# Nanobody substitutions against tubulin-specific chaperone A

The target, a fungal tubulin-specific chaperone A: MSTIQRHLEIKTGVVKRIYKEGLYYIKEKDQQQAKIDKMVENGEDEYDIKKQREVLDETLRMIPDGKKRLAAAYQELQTLVLQNAEEPSVNATKEFKNASELLKEIEL

The starting binder, a nanobody: QVQLVESGGGLVQVGGSLRLSCVVSGSKFGLHFIGWYRQAPGKRREMVADISSEGSTNYAGSVKGRFTISRDNAKKTSYLQMNNVKPEDTGVYYCRLFGFNSYWGQGTQVTVSS

Modelled complex:
Amino acid sequence: MSTIQRHLEIKTGVVKRIYKEGLYYIKEKDQQQAKIDKMVENGEDEYDIKKQREVLDETLRMIPDGKKRLAAAYQELQTLVLQNAEEPSVNATKEFKNASELLKEIEL
Amino acid sequence: QVQLVESGGGLVQVGGSLRLSCVVSGSKFGLHFIGWYRQAPGKRREMVADISSEGSTNYAGSVKGRFTISRDNAKKTSYLQMNNVKPEDTGVYYCRLFGFNSYWGQGTQVTVSS
């Protein structure tokens, strides 16, 4: 495996990991909001609701940070793909194909 | 561009079964959660079930044990198997491709008749 192939593989893994982490935070946000909405509807204790809103706030802060990290990792991978797009010893490899496919699946 | 198309809705008798399908077009599928939501007239849209890219499922309490969500990554399709349906299951069912941006289908009507 060449140095370029190794870098493609590593950066692809980083992008994928950051993206999946971001999706889990967004799902956690939706779940927590739905939980809070039901607590309010049911007239539950205001202190308990406040504690759940604090948990939601922590999750909400993670989403912009995740988007920023994703954009940086995406750009690094994209640059490496573009730099090697015309190199047959790289552009025919599975590492290059996997990276290219991942970039198509992710929306910044 | 991402599009979601639901199908399989219709009239079903109380206690019956119905299978909904959601086909996702475009390049976004394999990393995303797929969810099913429903909305009765005058009510907010509520989560029914969702499934992660790895196959982990989550269900609303009102449908647990009766509905099963699944996905076929090769076909870019999610299924919602609705068994032992009840009148309260009536509504428009939407699929959702869950991500930093969410994409929704147009919905498919399910009507449970006695």

The site is mostly helical. It offers a hydrophobic and aromatic surface (target Y19, L23, Y24, I26, L70 and L102), lysines (K20 and K27) and acids (including D30, E105 and E107). Numbering is sequential along each chain, not by an antibody scheme.

All structures here are computed, as is every gain or loss of binding; nothing is measured. Each design is built on the best design so far and compared with it.

## D50S

Does D50S weaken predicted binding?

Result: Yes, greatly. In CDR2, binder D50 lies against target K27 and forms a salt bridge with it. The variant has no reliable docked structure, probably because a short, neutral serine cannot replace that charge pairing. D50 stays.

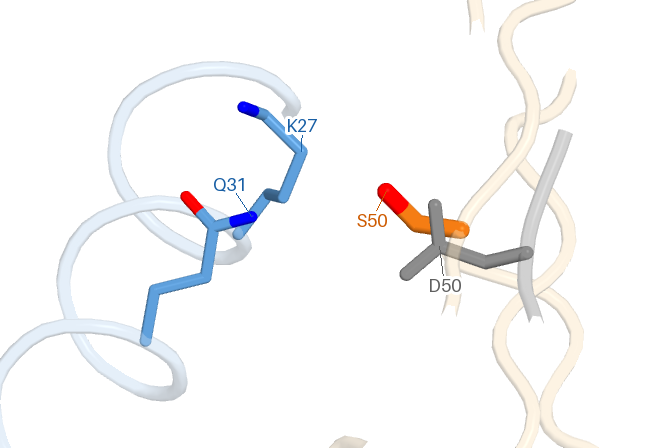
D50S near target K27 and Q31, with the old side chain gray, the new one orange and target residues blue. Dashes in these pictures mark polar contacts in a single prediction; only those that persist from model to model count as bonds in the text.

## L31G, R96Q and G99S

Is this variant predicted to bind more tightly or more loosely?

Result: Much more loosely. Binder L31 in CDR1 rests on target K16, Y19 and L102. In CDR3, R96 pairs with target D30, while G99 grazes target L23 and I26. The variant cannot be placed with confidence. Losing both a hydrophobic side chain and a charge may be responsible, but the effects cannot be separated.

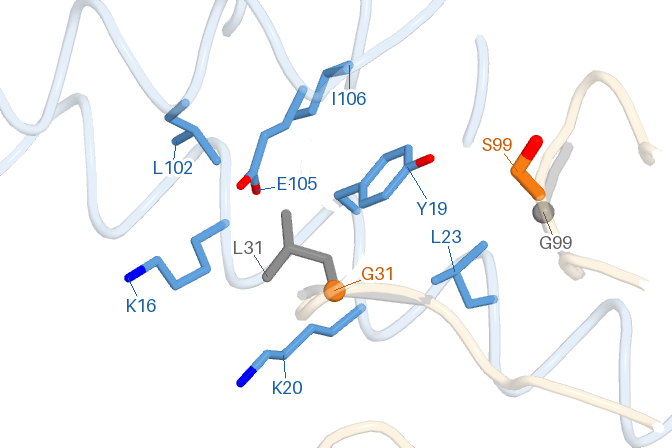
L31G and G99S laid onto the earlier pose, near target K16, Y19, L23 and L102.

## F33K

Does the F33K variant gain or lose predicted affinity?

Result: It loses a great deal. Binder F33 in CDR1 presses against target Y24, and with lysine no dependable complex emerges. The likely cost is the aromatic packing, perhaps compounded by a positive charge near target K27.

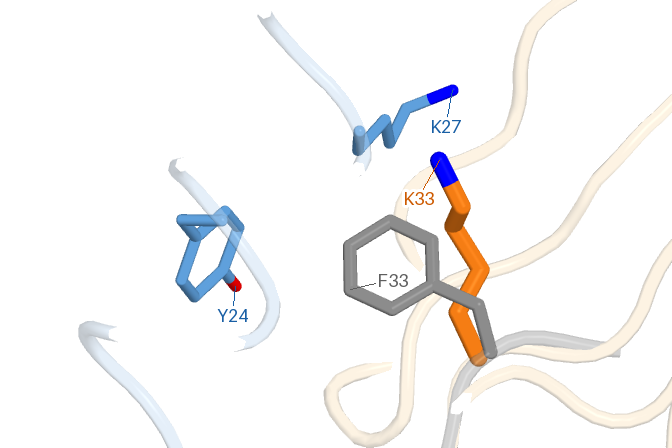
F33K laid onto the earlier pose, beside target Y24 and K27.

## F33S and R96Y

Do F33S and R96Y enhance predicted binding?

Result: No, they reduce it. The binding pose is again uncertain. Serine lacks the ring that meets target Y24, and tyrosine lacks the charge that pairs with target D30, so either could contribute.

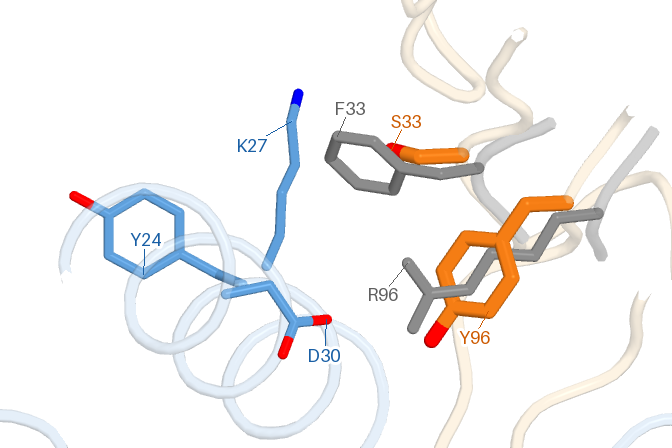
F33S and R96Y with target Y24, K27 and D30.

## N58S and F100I

Do N58S and F100I leave predicted affinity intact?

Result: No, it drops sharply. Binder N58 in CDR2 only brushes target K27 and Q31, whereas F100 in CDR3 nestles among target Y19, G22, I26, K67 and L70. Isoleucine may fit that patch less well, but with two substitutions and no trustworthy pose, the cause is open. The starting design remains the best so far.

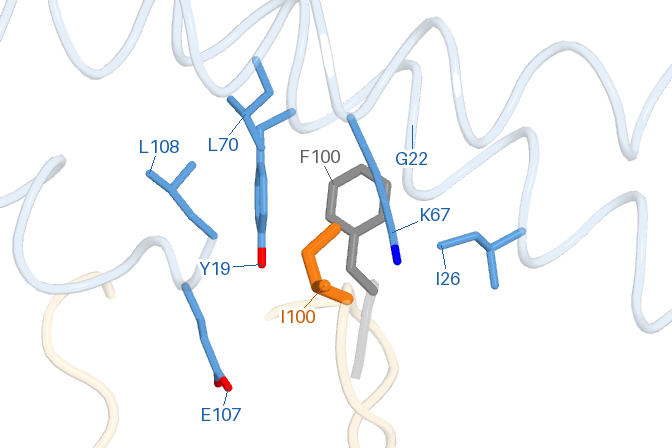
F100I laid onto the earlier pose, among target Y19, G22, I26, K67 and L70.

## H32N

Does H32N weaken binding in the model?

Result: No, it strengthens it. Binder H32 in CDR1 touches target Y19 and hydrogen-bonds to it. Asparagine keeps the hydrogen bond with a smaller side chain, which may fit more comfortably, though no new contact explains the gain. H32N is carried forward.

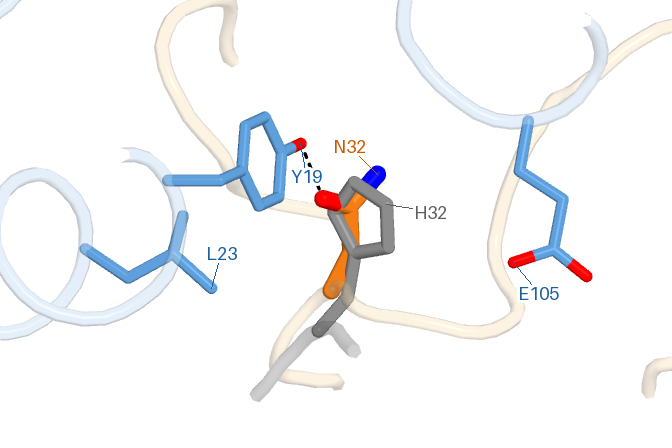
H32N beside target Y19, L23 and E105.

## R96A, F98R and F100I

Is this variant expected to be a tighter or a looser binder?

Result: Neither; it is about level. Binder A96 gives up the salt bridge to target D30, but R98 takes it over, trading the phenylalanine's contact with target K27 for one with I26 and coming close to the like-charged target K29. Binder I100 still meets target Y19, K67 and L70, and adds a backbone hydrogen bond to Y19. The positive charge apparently can come from another CDR3 position. None of these substitutions is kept.

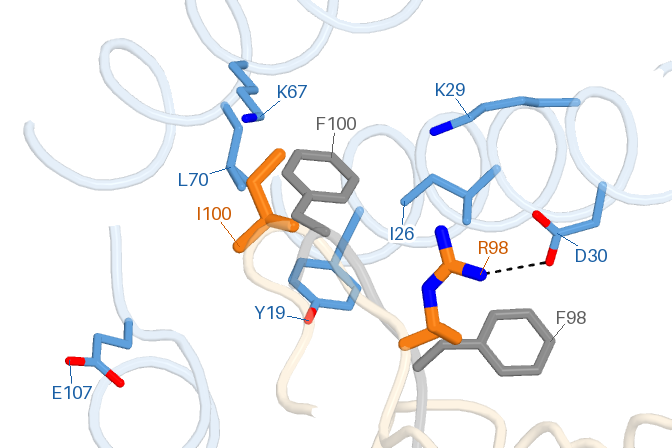
F98R and F100I with target Y19, I26, K29, D30 and L70.

## S53D and F98I

Does this variant gain or lose computed affinity?

Result: It gains affinity. Binder S53 in CDR2 has no lasting contact, whereas D53 forms a salt bridge with target K20. In CDR3, I98 only skims target L23, I26 and K27, where phenylalanine leaned on K27. Binder D50 now packs against that lysine, and N101 hydrogen-bonds to target E107. The new charge pair is a plausible cause, though it is not tested alone. Both substitutions are carried forward.

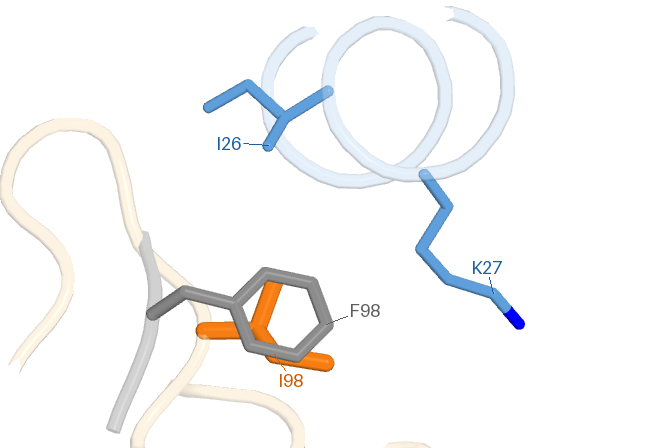
F98I beside target I26 and K27.

## F33R and F100Y

Do F33R and F100Y enhance modelled binding?

Result: No, they reduce it. Binder F33 covers target L23, Y24 and K27. Arginine keeps only K27, bringing like charges together, and the salt bridge from binder D50 to that lysine disappears. Y100 retains the phenylalanine's contacts except target I63. The arginine is the likelier culprit, given the F33K result.

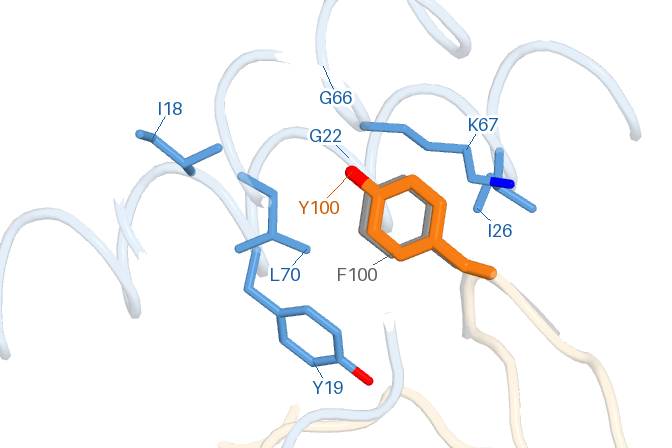
F100Y among target Y19, G22, I26, K67 and L70.

## N32D, F100L and Y103M

Do these substitutions leave predicted affinity intact?

Result: Yes, it is roughly unchanged. Binder D32 still hydrogen-bonds to target Y19, and L100 narrows its contacts to target Y19 and L70. In CDR3, M103 loses the tyrosine's hydrogen bond to target E107, and binder N101 also lets go of E107. These bonds may be dispensable, unless the substitutions offset one another. None is kept.

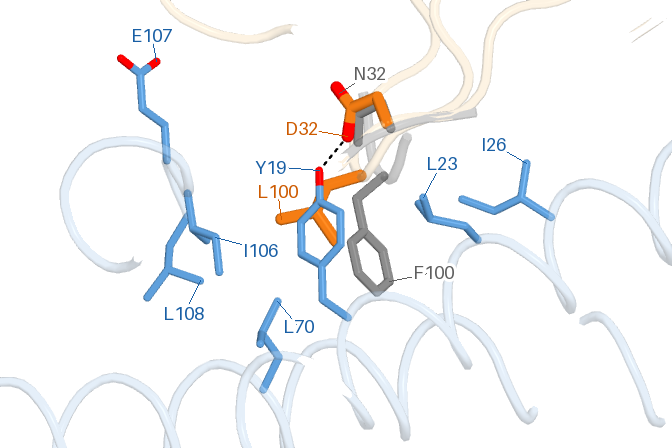
N32D and F100L with target Y19, L23, L70 and E107.

## D53K and G99Q

Do D53K and G99Q weaken predicted binding?

Result: Yes, severely. Binder K53 loses the salt bridge to target K20 and finds no stable partner. Q99 hydrogen-bonds to target E107, while binder N101 stops doing so. Elsewhere, binder K28 gains backbone partners in target K104 and I106, but framework R44 loses target E41 and binder R96 nears target K29. Charge reversal probably hurts, and replacing glycine may also shift the loop.

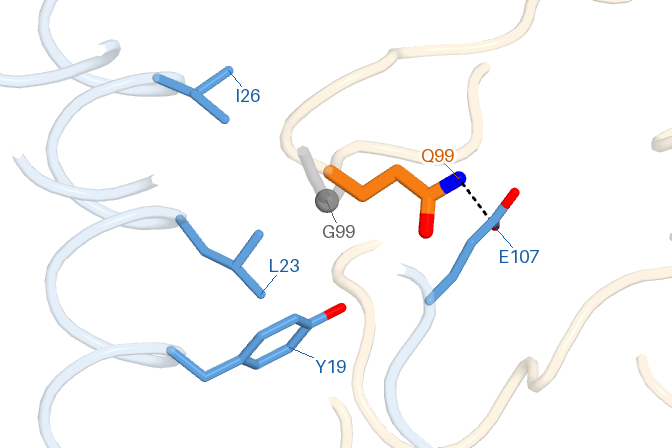
G99Q near target Y19, L23, I26 and E107.

## E54D

Is the E54D variant predicted to bind more tightly or more loosely?

Result: Neither; it roughly matches the best design so far. Both acids at this CDR2 position form a salt bridge with target K20, suggesting that charge matters more than length. E54 stays for now.

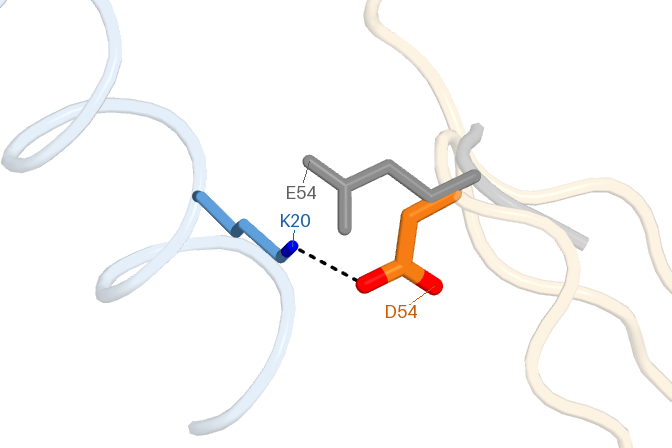
E54D beside target K20.

## K28L and G99F

Does this variant gain or lose predicted affinity?

Result: It loses heavily. In CDR1, binder K28 rests on target E107, whereas L28 meets target I106 and makes a backbone hydrogen bond with E105. F99 settles on target Y19, but binder F100 loses that contact, and D50 and N101 lose contacts too. A bulky residue at 99 may displace its neighbor, although K28L could share the blame.

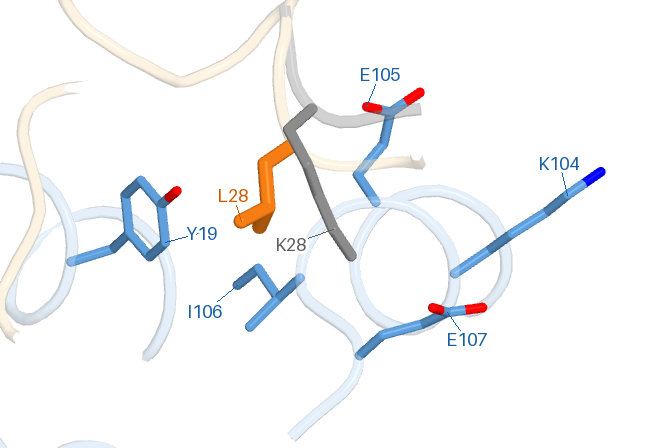
K28L near target K104, E105, I106 and E107.

## N32Q, F33I and G99P

Do these substitutions enhance computed binding?

Result: No, they reduce it. Binder Q32 keeps the hydrogen bond to target Y19 but not the packing. I33 holds target L23 and loses Y24 and K27, so hydrophobicity alone may not replace the ring. P99 is as lightly engaged as glycine but would stiffen the loop, and binder N101 loses its bond to target E107. No single cause is isolated.

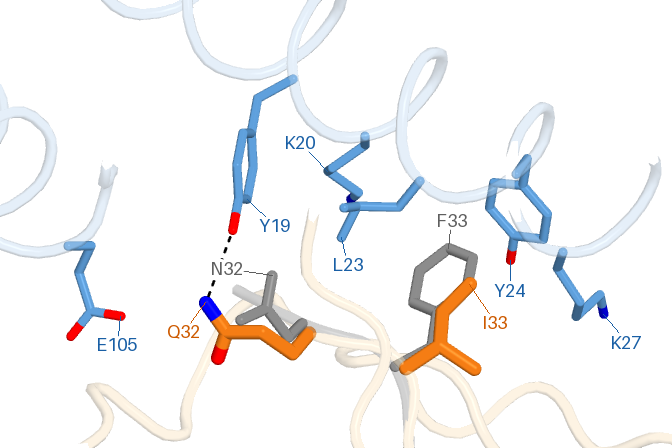
N32Q and F33I with target Y19, L23, Y24 and K27.

## D50K

Does D50K leave predicted affinity intact?

Result: No, it falls steeply. The salt bridge to target K27 is gone, and binder K50 makes only glancing contact with target K27 and Q31. Binder L31, R44 and N101 also lose contacts. Together with D50S, this suggests that position 50 needs a negative charge.

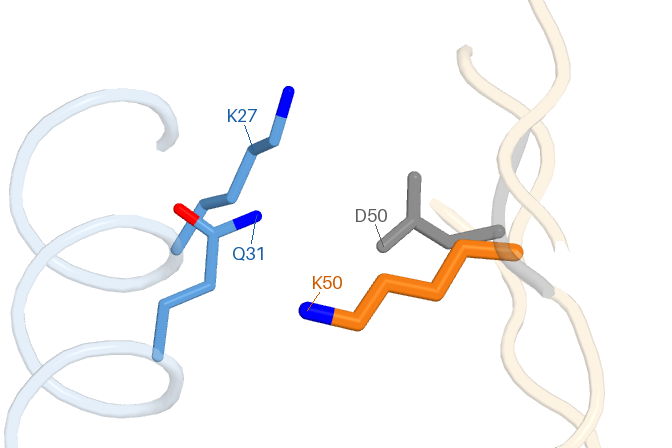
D50K near target K27 and Q31.

## L31Q and N101R

Do L31Q and N101R weaken modelled binding?

Result: No, it looks unaffected. Binder Q31 keeps the leucine's contacts with target Y19, L102, E105 and I106, and adds a hydrogen bond to E105. R101 turns a hydrogen bond with target E107 into a salt bridge, while binder S27 and K28 bond to the backbone of target K104. These exposed polar contacts may earn little over contact with water. Neither substitution is kept.

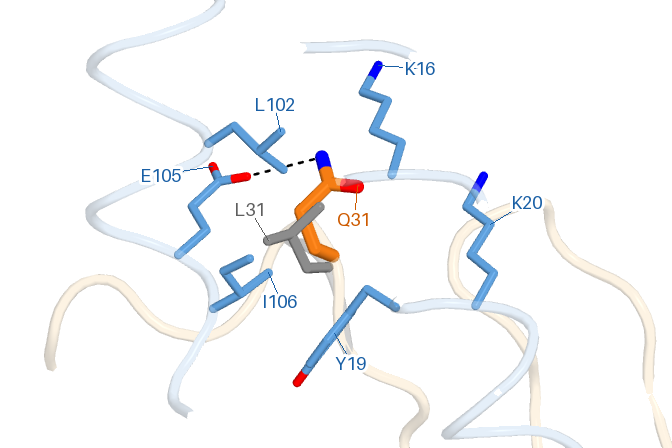
L31Q among target Y19, L102, E105 and I106.

## K28N and F100L

Is this variant expected to be a tighter or a looser binder?

Result: Tighter. Where binder K28 rests on target E107, N28 lies against target E105 and hydrogen-bonds to its backbone. L100 touches only target Y19 and L70, fewer partners than phenylalanine has. F100L also appears in an earlier design with no net change, which hints that N28 helps without establishing it. Both substitutions are carried forward.

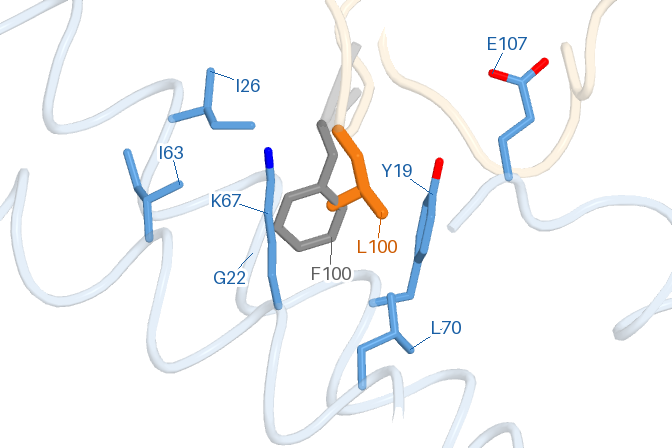
F100L with target Y19, I26, K67 and L70.

## I34V, E54D and N58D

Does this variant gain or lose predicted affinity?

Result: It gains affinity. Binder N58 hardly reaches the target, but D58 packs against target K27 and gives it a second salt bridge, while binder F33 moves off that lysine. D54 keeps its pairing with target K20, on which binder D53 now also rests. CDR1 position 34 has no persistent contact either way. Since E54D alone is neutral, N58D is the likeliest contributor, though an indirect effect of I34V is possible. All three are carried forward.

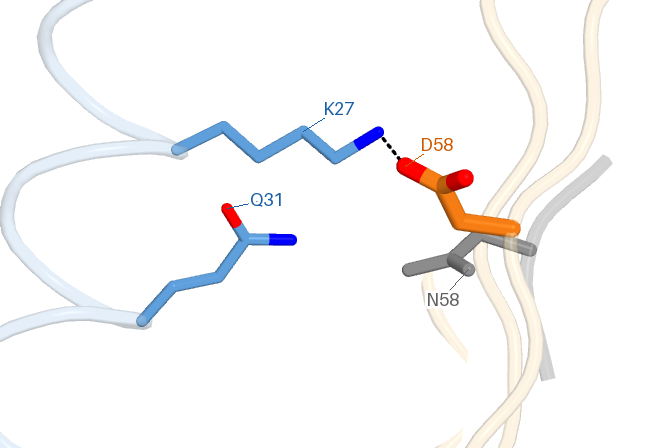
N58D beside target K27 and Q31.

## F33M, L100I and N101Y

Do these substitutions enhance predicted binding?

Result: No, they reduce it. Binder M33 keeps target L23 and gains K27, but loses K20 and Y24. I100 keeps target Y19 and loses L70. Y101 goes beyond the asparagine's faint contact with target E107, lying on E107 and L108 and bonding to the L108 backbone. That apparently fails to offset the losses, which include the salt bridge from binder D54 to target K20.

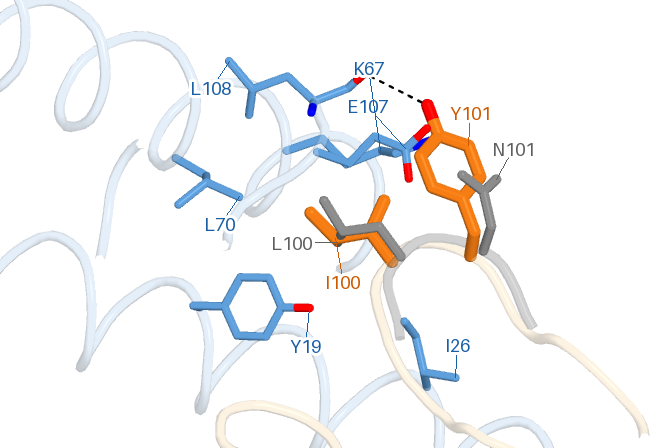
L100I and N101Y with target Y19, L70, E107 and L108.

## What this target wants from a binder

The best design overall: QVQLVESGGGLVQVGGSLRLSCVVSGSNFGLNFVGWYRQAPGKRREMVADISDDGSTDYAGSVKGRFTISRDNAKKTSYLQMNNVKPEDTGVYYCRLIGLNSYWGQGTQVTVSS

It carries K28N, H32N, I34V, S53D, E54D, N58D, F98I and F100L. Its interface is confidently modelled, and it is predicted to bind far better than the starting design.

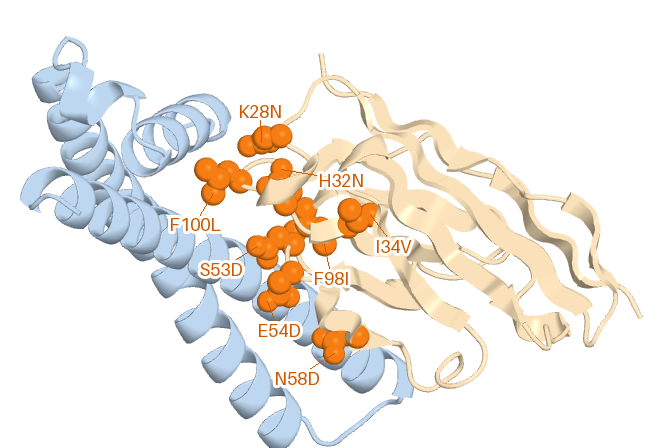
The final complex, with the target pale blue, the binder pale orange and side chains that differ from the start as orange spheres.

The predictions favor an acidic CDR2, with binder D50 and D58 pairing with target K27, and D53 and D54 with target K20. Position 50 has the most direct support. Farther along the site they keep positive partners for the target's acids: binder R96 for D30 and framework R44 for E41.

They also favor phenylalanine at binder 33, against target L23 and Y24, since every design that replaces it fares worse. Target Y19 is best surrounded by a small hydrogen-bonding residue at binder 32, a side chain of leucine's size at 31, and leucine or phenylalanine at 100, which also reaches target L70. Asparagine at binder 28 suits the backbone of target E105.

The predictions argue against positive charges near target K20 and K27, and against removing the acid at binder 50. Glycine is the safest choice at binder 99, although its replacements are never tested alone. Extra contacts with target E107 and L108 bring no evident gain in predicted binding.